# A helical minibinder for an anti-sigma factor antagonist

The starting design was a small helical binder facing a largely helical patch of an anti-sigma factor antagonist.

Target: MKYTVEKTEKYVLFQLHEEKLTSITAPDLKTELVTLNAEGFNNIILNMTDVKYADSSGLSSILIGNRVCNNSGGLFVMCNVNDHVMKLLKISQLDTILTLLPTVEEGIDAVFLHEIQGDLEDEESAE

Starting design: SPYNEEFQREARRLIDRFRAIQASGDGDGDEDELYDLFADAVDLLIRLDDNGVKLSREEQAFFYSLRRALV

Predicted starting complex, target first:
Amino acid sequence: MKYTVEKTEKYVLFQLHEEKLTSITAPDLKTELVTLNAEGFNNIILNMTDVKYADSSGLSSILIGNRVCNNSGGLFVMCNVNDHVMKLLKISQLDTILTLLPTVEEGIDAVFLHEIQGDLEDEESAE
Amino acid sequence: SPYNEEFQREARRLIDRFRAIQASGDGDGDEDELYDLFADAVDLLIRLDDNGVKLSREEQAFFYSLRRALV
Repeated sequence: MKYTVEKTEKYVLFQLHEEKLTSITAPDLKTELVTLNAEGFNNIILNMTDVKYADSSGLSSILIGNRVCNNSGGLFVMCNVNDHVMKLLKISQLDTILTLLPTVEEGIDAVFLHEIQGDLEDEESAE
Repeated sequence: SPYNEEFQREARRLIDRFRAIQASGDGDGDEDELYDLFADAVDLLIRLDDNGVKLSREEQAFFYSLRRALV
């Protein structure tokens, strides 16, 4: 599976360089997302710029990535999703569950906003 | 229509699988089976959309419950 990873203090920027997210690539994507979260990266931005096609196996790997980030209190963001993959997400009704943003820059903004909200909630709980 | 009957049978098998997973009550293996079930459910949703077939109320409730179990 071809990809690039940029690790920062607050997030991982994961760019998938495969044109197809199917049963061939989905297990590798699942493994990488779970491994990154297990390493302590709670916020993952999945950049889908190069992805032209996905199937149900691809969507299952995406859901696993979303689950592990949420379980650790972080955010999973998908960016640059094309029209074909977006239609699949809507048919499967995942567009109401996943955080979908047009650009990586908006994804980074959403991570910072999520961190601020988490900090405020922690302060409220300490009262 | 005969193809609507086949879609209904496929949905019934997915619903029965979901109920069986939920009835087992075992924690750890259930999640992997739920993700496999979800992939099969998405495959059915794609085919229903391609054929303009509407979900029954029971099928809608199933897909909702399955999604909620995986969030």

Binder helix 2 lay across target Ser56, Leu63, Leu88, Ser92 and Leu94, while helix 3 and the tail reached target Arg67, Gln93 and Ile97. All structures and changes in binding here were computed, not measured.

Each mutant was compared with the reference, the best design up to that point. Residues belong to the binder unless marked as the target's.

## The hydrophobic patch and its rim

Phe38→Tyr + Leu70→Phe changed a helix 2 ring resting on target Leu63 and Leu94, and a helix 3 leucine also touching target Leu63. With these swaps applied, binding was expected to weaken. Both positions kept their partners, and Tyr38 added a hydrogen bond to the target Ser92 backbone, though Tyr35 lost its backbone bond to target Ser60. A hydroxyl or extra bulk may have suited this greasy patch poorly.

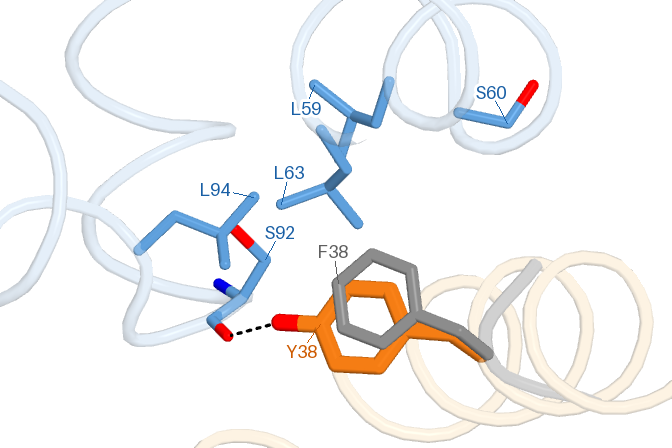
Phe38→Tyr near target Leu63, Ser92 and Leu94, with the old side chain gray, the new one orange and the target blue. These views use one predicted model apiece and draw its polar contacts as dashes; the description keeps to bonds found in a majority of the models.

In Ala39→Tyr + Arg67→Glu, the alanine had sat against target Ser56, while the helix 3 arginine hydrogen-bonded to target Gln93 and touched target Ile97. There was reason to expect much weaker binding. The mutant could not be placed reliably on the target, leaving no contacts to explain why.

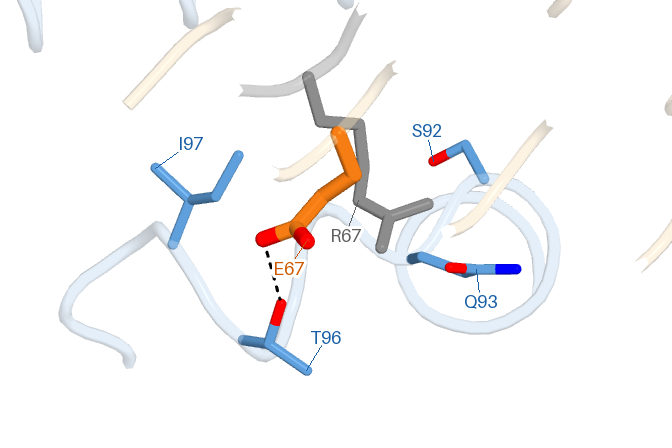
Arg67→Glu with target Ser92, Gln93, Thr96 and Ile97.

Glu31→Leu + Arg67→Leu replaced that same arginine and a helix 2 glutamate salt-bridged to the target's own Arg67. This binder was predicted to bind more strongly and became the reference. Leu31 lay against the target arginine, Leu67 against target Gln93 and Ile97, and Phe38 gained target Ser60. Nonpolar contact apparently outweighed the lost polar bonds, which are often worth little at a water-exposed edge.

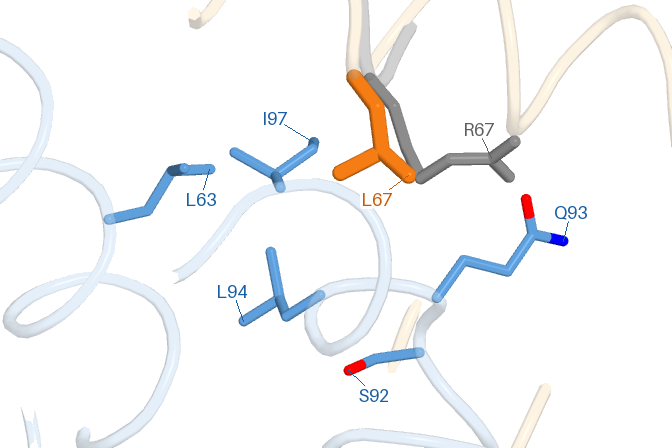
Arg67→Leu among target Leu63, Gln93, Leu94 and Ile97.

Arg47→Glu + Val71→Ala altered a helix 2 residue with no lasting target contact and the terminal valine, which touched target Ile97 and bonded through its backbone to target Arg67. Binding was expected to stay about the same. Ala71 kept the backbone bond but lost the side-chain contact, which evidently mattered little.

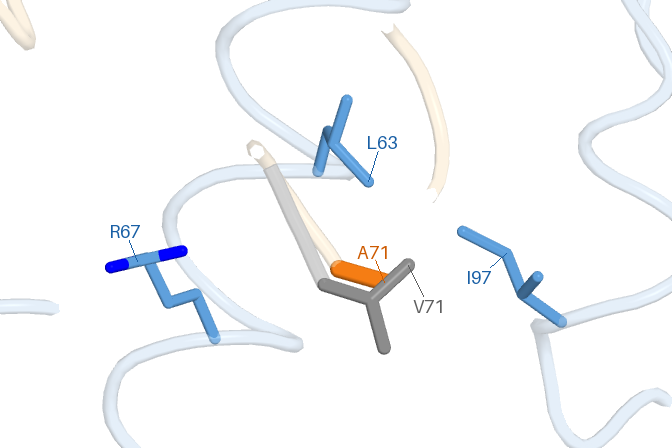
Val71→Ala near target Leu63, Arg67 and Ile97.

## The serine cluster and the flanks

Ala39→Met + Tyr64→Gln changed the alanine beside target Ser56 and a helix 3 tyrosine with no steady partner. There was reason to expect stronger binding, and both swaps were carried forward. Met39 stretched across target Ser56, Ser57 and Ser60. Gln64 grazed target Gln93, to which Gln60 now hydrogen-bonded. Either the wider coverage or the polar contact could have helped.

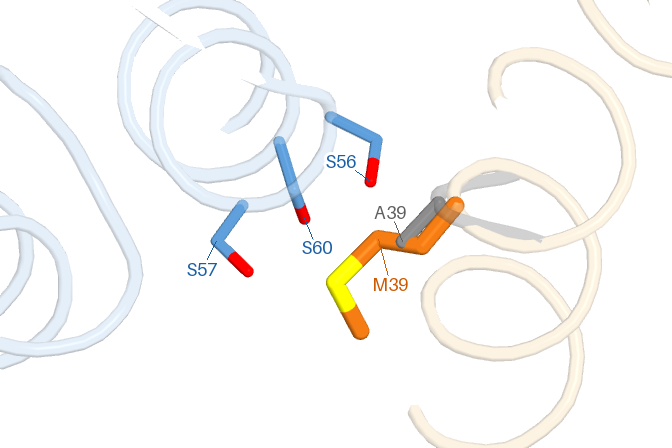
Ala39→Met beside target Ser56, Ser57 and Ser60.

Tyr35→Trp + Ile46→Trp + Gln60→Met replaced helix 2 residues touching target Leu63 and Ile64 (Tyr35) and target Leu88 (Ile46), plus the glutamine bonded to target Gln93. The mutant was predicted to bind far more weakly than the reference. Trp46 spread over target His84, Lys87, Leu88 and Ile91, but Trp35 left target Ile64, Met60 made no hydrogen bond, and Leu31 and Phe63 lost their contacts. The bulky rings may have pushed the binder out of its seat.

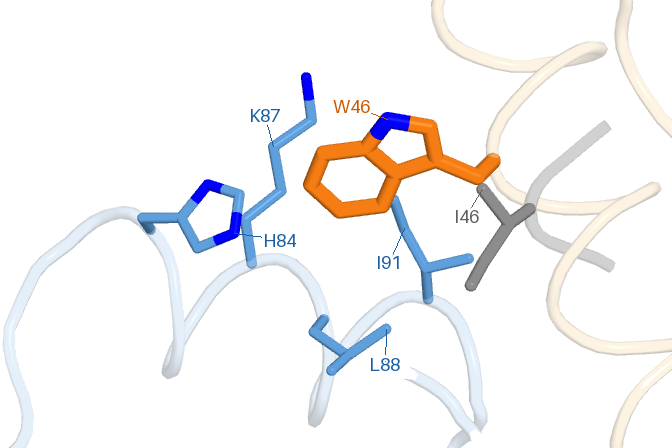
Ile46→Trp with target His84, Lys87, Leu88 and Ile91.

Ala69→Ile + Leu70→Phe + Val71→Ile enlarged the last three residues, whose backbones all bonded to target Arg67; Leu70 also touched target Leu63, and Val71 target Ile97. With these applied, binding was expected to weaken. The side-chain contacts survived, but only position 69 kept its backbone bond, and Leu31 came away from target Arg67. Crowding may have displaced the tail.

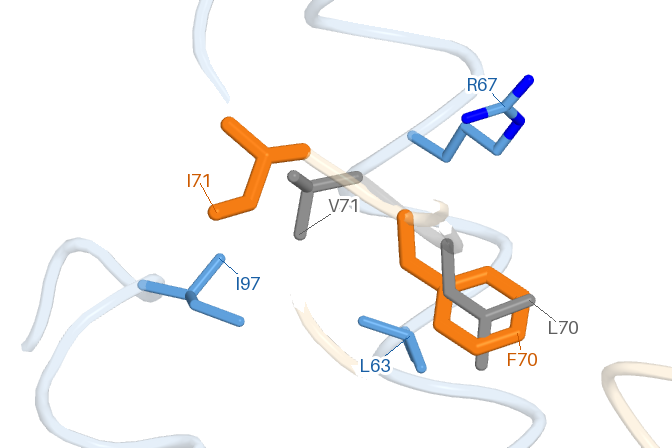
Val71→Ile + Leu70→Phe near target Leu63, Arg67 and Ile97.

In Asp49→Trp + Leu55→Trp, the helix 2 aspartate had touched target Ile91 and formed a salt bridge with target Lys87, while the loop leucine only brushed target Gln93. There was reason to expect neither stronger nor weaker binding. Trp49 rested on both of the aspartate's partners, perhaps making up for the salt bridge, and Trp55 found no steady contact.

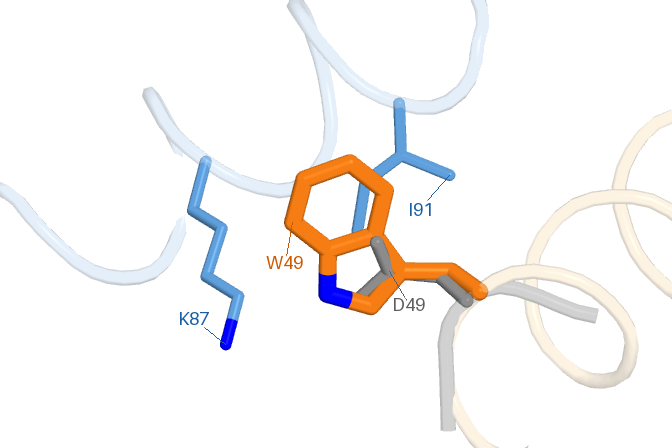
Asp49→Trp beside target Lys87 and Ile91.

Met39→Asn + Phe63→Gln changed the methionine over the target serines and a helix 3 ring against target Ser92 and Gln93. This binder was predicted to bind about as well as the reference. Asn39 hydrogen-bonded to target Ser60 and Gln63 to the target Ser92 backbone, plausibly offsetting the reduced packing and the loss of Gln60's bond.

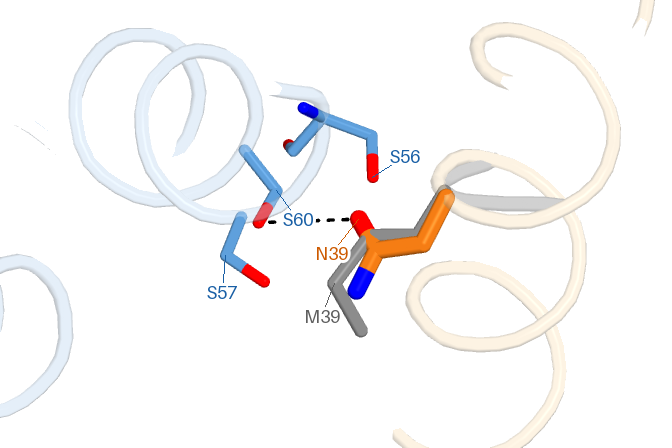
Met39→Asn with target Ser56, Ser57 and Ser60.

## The center and the polar contacts around it

Leu31→Asn + Phe38→Met + Gln60→Thr altered the leucine on target Arg67, the glutamine bonded to target Gln93, and the ring now spanning target Leu59, Ser60, Leu63 and Leu94. With these applied, binding was expected to weaken sharply. Met38 reached only target Leu63, while Asn31 and Thr60 hardly met their partners. The underfilled center was a likely cause, though no swap was isolated.

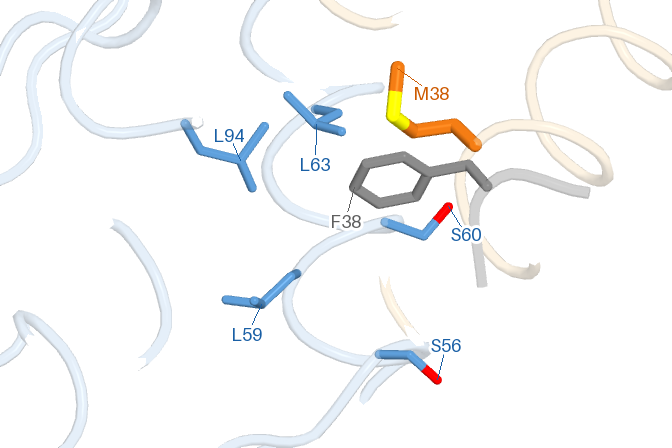
Phe38→Met among target Leu59, Ser60, Leu63 and Leu94.

Asp43→Ser + Asp49→Ser shortened two helix 2 acids, one hydrogen-bonded to target Ser56, the other engaging target Lys87 and Ile91. There was reason to expect weaker binding. Ser43 kept its bond and Ser49 still touched target Ile91, but the salt bridge and Gln60's bond disappeared. Unlike tryptophan, serine offered target Lys87 nothing in exchange, which may explain part of the loss.

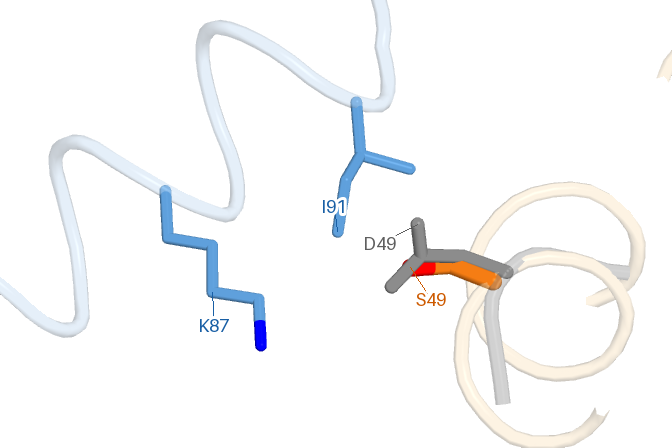
Asp49→Ser near target Lys87 and Ile91.

Ala41→Thr + Phe63→Tyr + Val71→Gln changed a helix 2 alanine without a steady partner, the ring on target Ser92 and Gln93, and the valine by target Arg67 and Ile97. This mutant was predicted to bind more strongly and became the reference. Tyr63 kept the ring's contacts and added a hydrogen bond to the target Ser92 backbone. Gln71 preserved the valine's contacts, and Thr41 stayed off the interface. Combining packing with a hydrogen bond at position 63 was a plausible, though unproven, source of the gain.

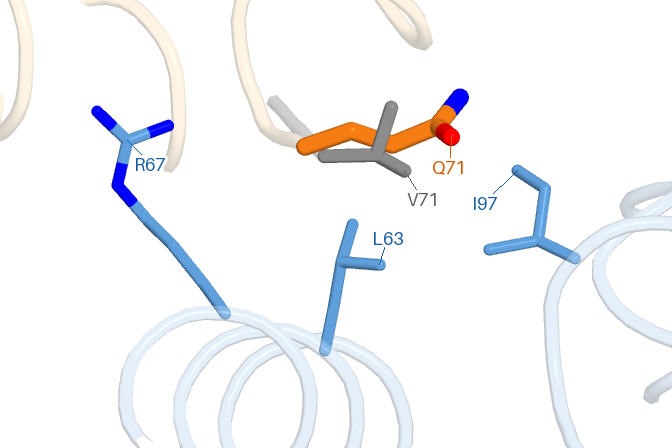
Val71→Gln near target Leu63, Arg67 and Ile97.

## The aromatic positions and their surroundings

Tyr35→Phe + Asp49→Tyr altered the ring on target Leu63 and Ile64 and the aspartate, by then touching only target Ile91. Binding was expected to remain roughly unchanged. Phe35 kept the same partners, suggesting the hydroxyl was dispensable, and Tyr49 added target Lys87 to no evident benefit.

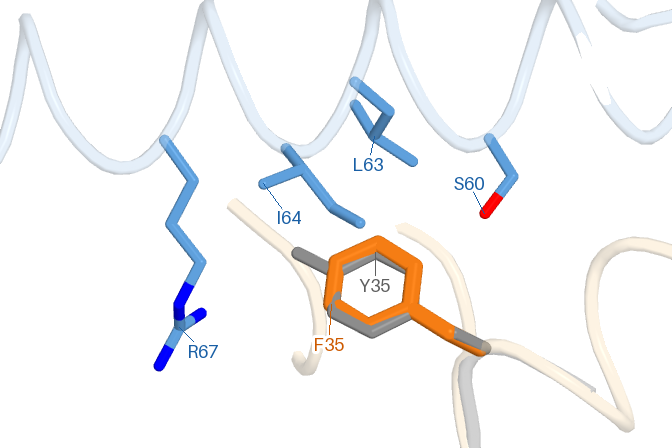
Tyr35→Phe with target Ser60, Leu63, Ile64 and Arg67.

Arg19→Glu + Tyr35→Phe + Arg57→Pro combined the same ring swap with changes to arginines in helices 1 and 3 that had no lasting target contact. There was reason to expect little change in binding. Phe35 again matched the tyrosine's contacts, and the other two positions stayed clear of the target.

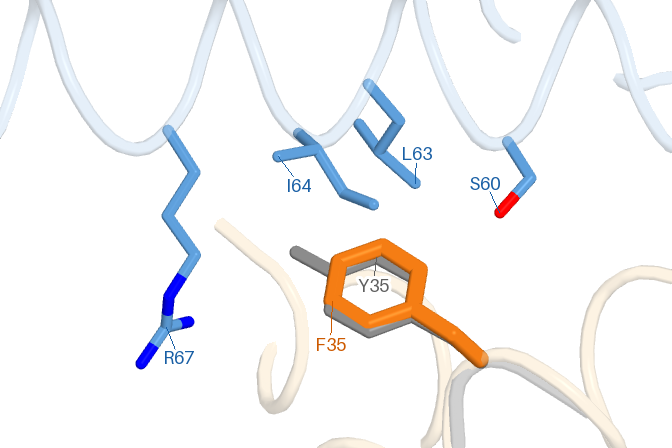
Tyr35→Phe beside target Leu63 and Ile64.

Tyr35→Phe + Ile46→Val + Asp49→Tyr revisited positions 35 and 49 and trimmed the isoleucine on target Leu88. This binder was predicted to bind about as strongly as the reference. Val46 only skimmed target Leu88 and Ile91, so close packing there seemed unnecessary, at least with Tyr49 covering target Lys87 and Ile91.

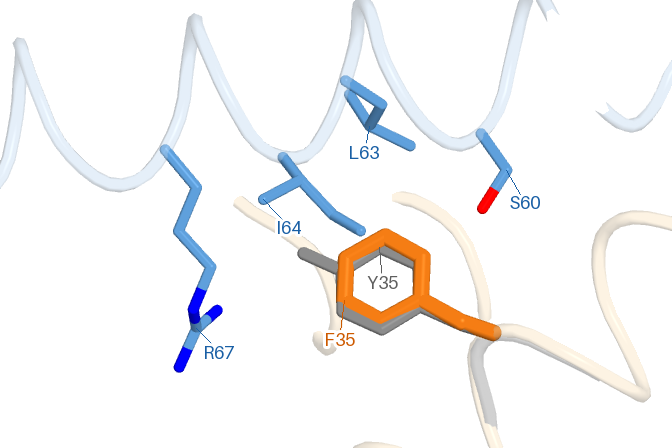
Tyr35→Phe among target Ser60, Leu63, Ile64 and Arg67.

Phe38→Val + Tyr63→Gly removed the ring in the target's leucine patch and the ring bonded to target Ser92. With these applied, binding was expected to become far weaker. Val38 retained only target Leu63, Gly63 scarcely reached target Gln93, and Met39 slid off target Ser56 and Ser57. A new salt bridge from Asp32 to target Arg67 apparently could not compensate for the emptied space.

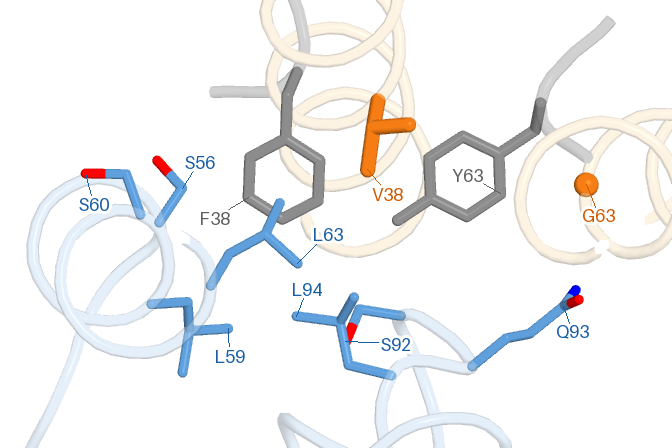
Phe38→Val + Tyr63→Gly with target Leu59, Leu63, Ser92, Gln93 and Leu94.

## What the target wants from a binder

The best design carried Glu31→Leu + Ala39→Met + Ala41→Thr + Phe63→Tyr + Tyr64→Gln + Arg67→Leu + Val71→Gln. It was predicted to bind far better than the start, with a confidently modelled interface.

Final design: SPYNEEFQREARRLIDRFRAIQASGDGDGDLDELYDLFMDTVDLLIRLDDNGVKLSREEQAFYQSLLRALQ

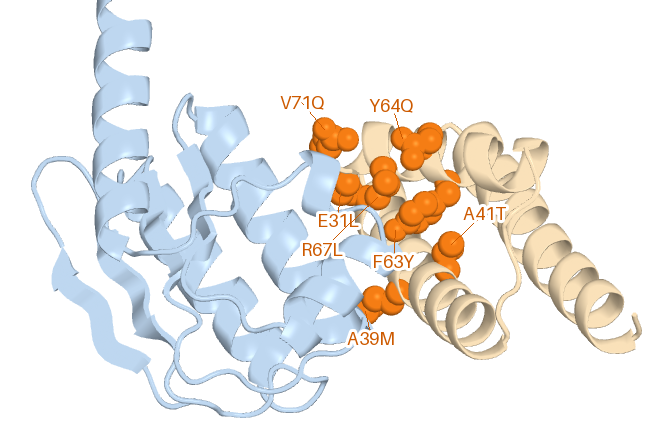
The final complex, with the target pale blue, the binder pale orange and side chains that differ from the start as orange spheres.

The predictions favored phenylalanine at 38, filling the patch around target Leu59, Leu63 and Leu94, flanked by phenylalanine or tyrosine at 35 and by Val42. They favored leucines at 31, 67 and 70, with the tail backbone free to bond to target Arg67. Methionine suited the target serines at 39, though asparagine was tolerated alongside Gln63. Target Ser92 and Gln93 were best served by hydrogen-bonding side chains: Tyr63, Gln60 and Gln64. Positions 49 and 71 accepted varied residues.

Since swaps came in groups, the warnings apply to combinations. The predictions disfavored every mutant that replaced Phe38 or Gln60 or introduced Phe70. They also disfavored tryptophans at 35 and 46, serines at 43 and 49, and Tyr39 with Glu67.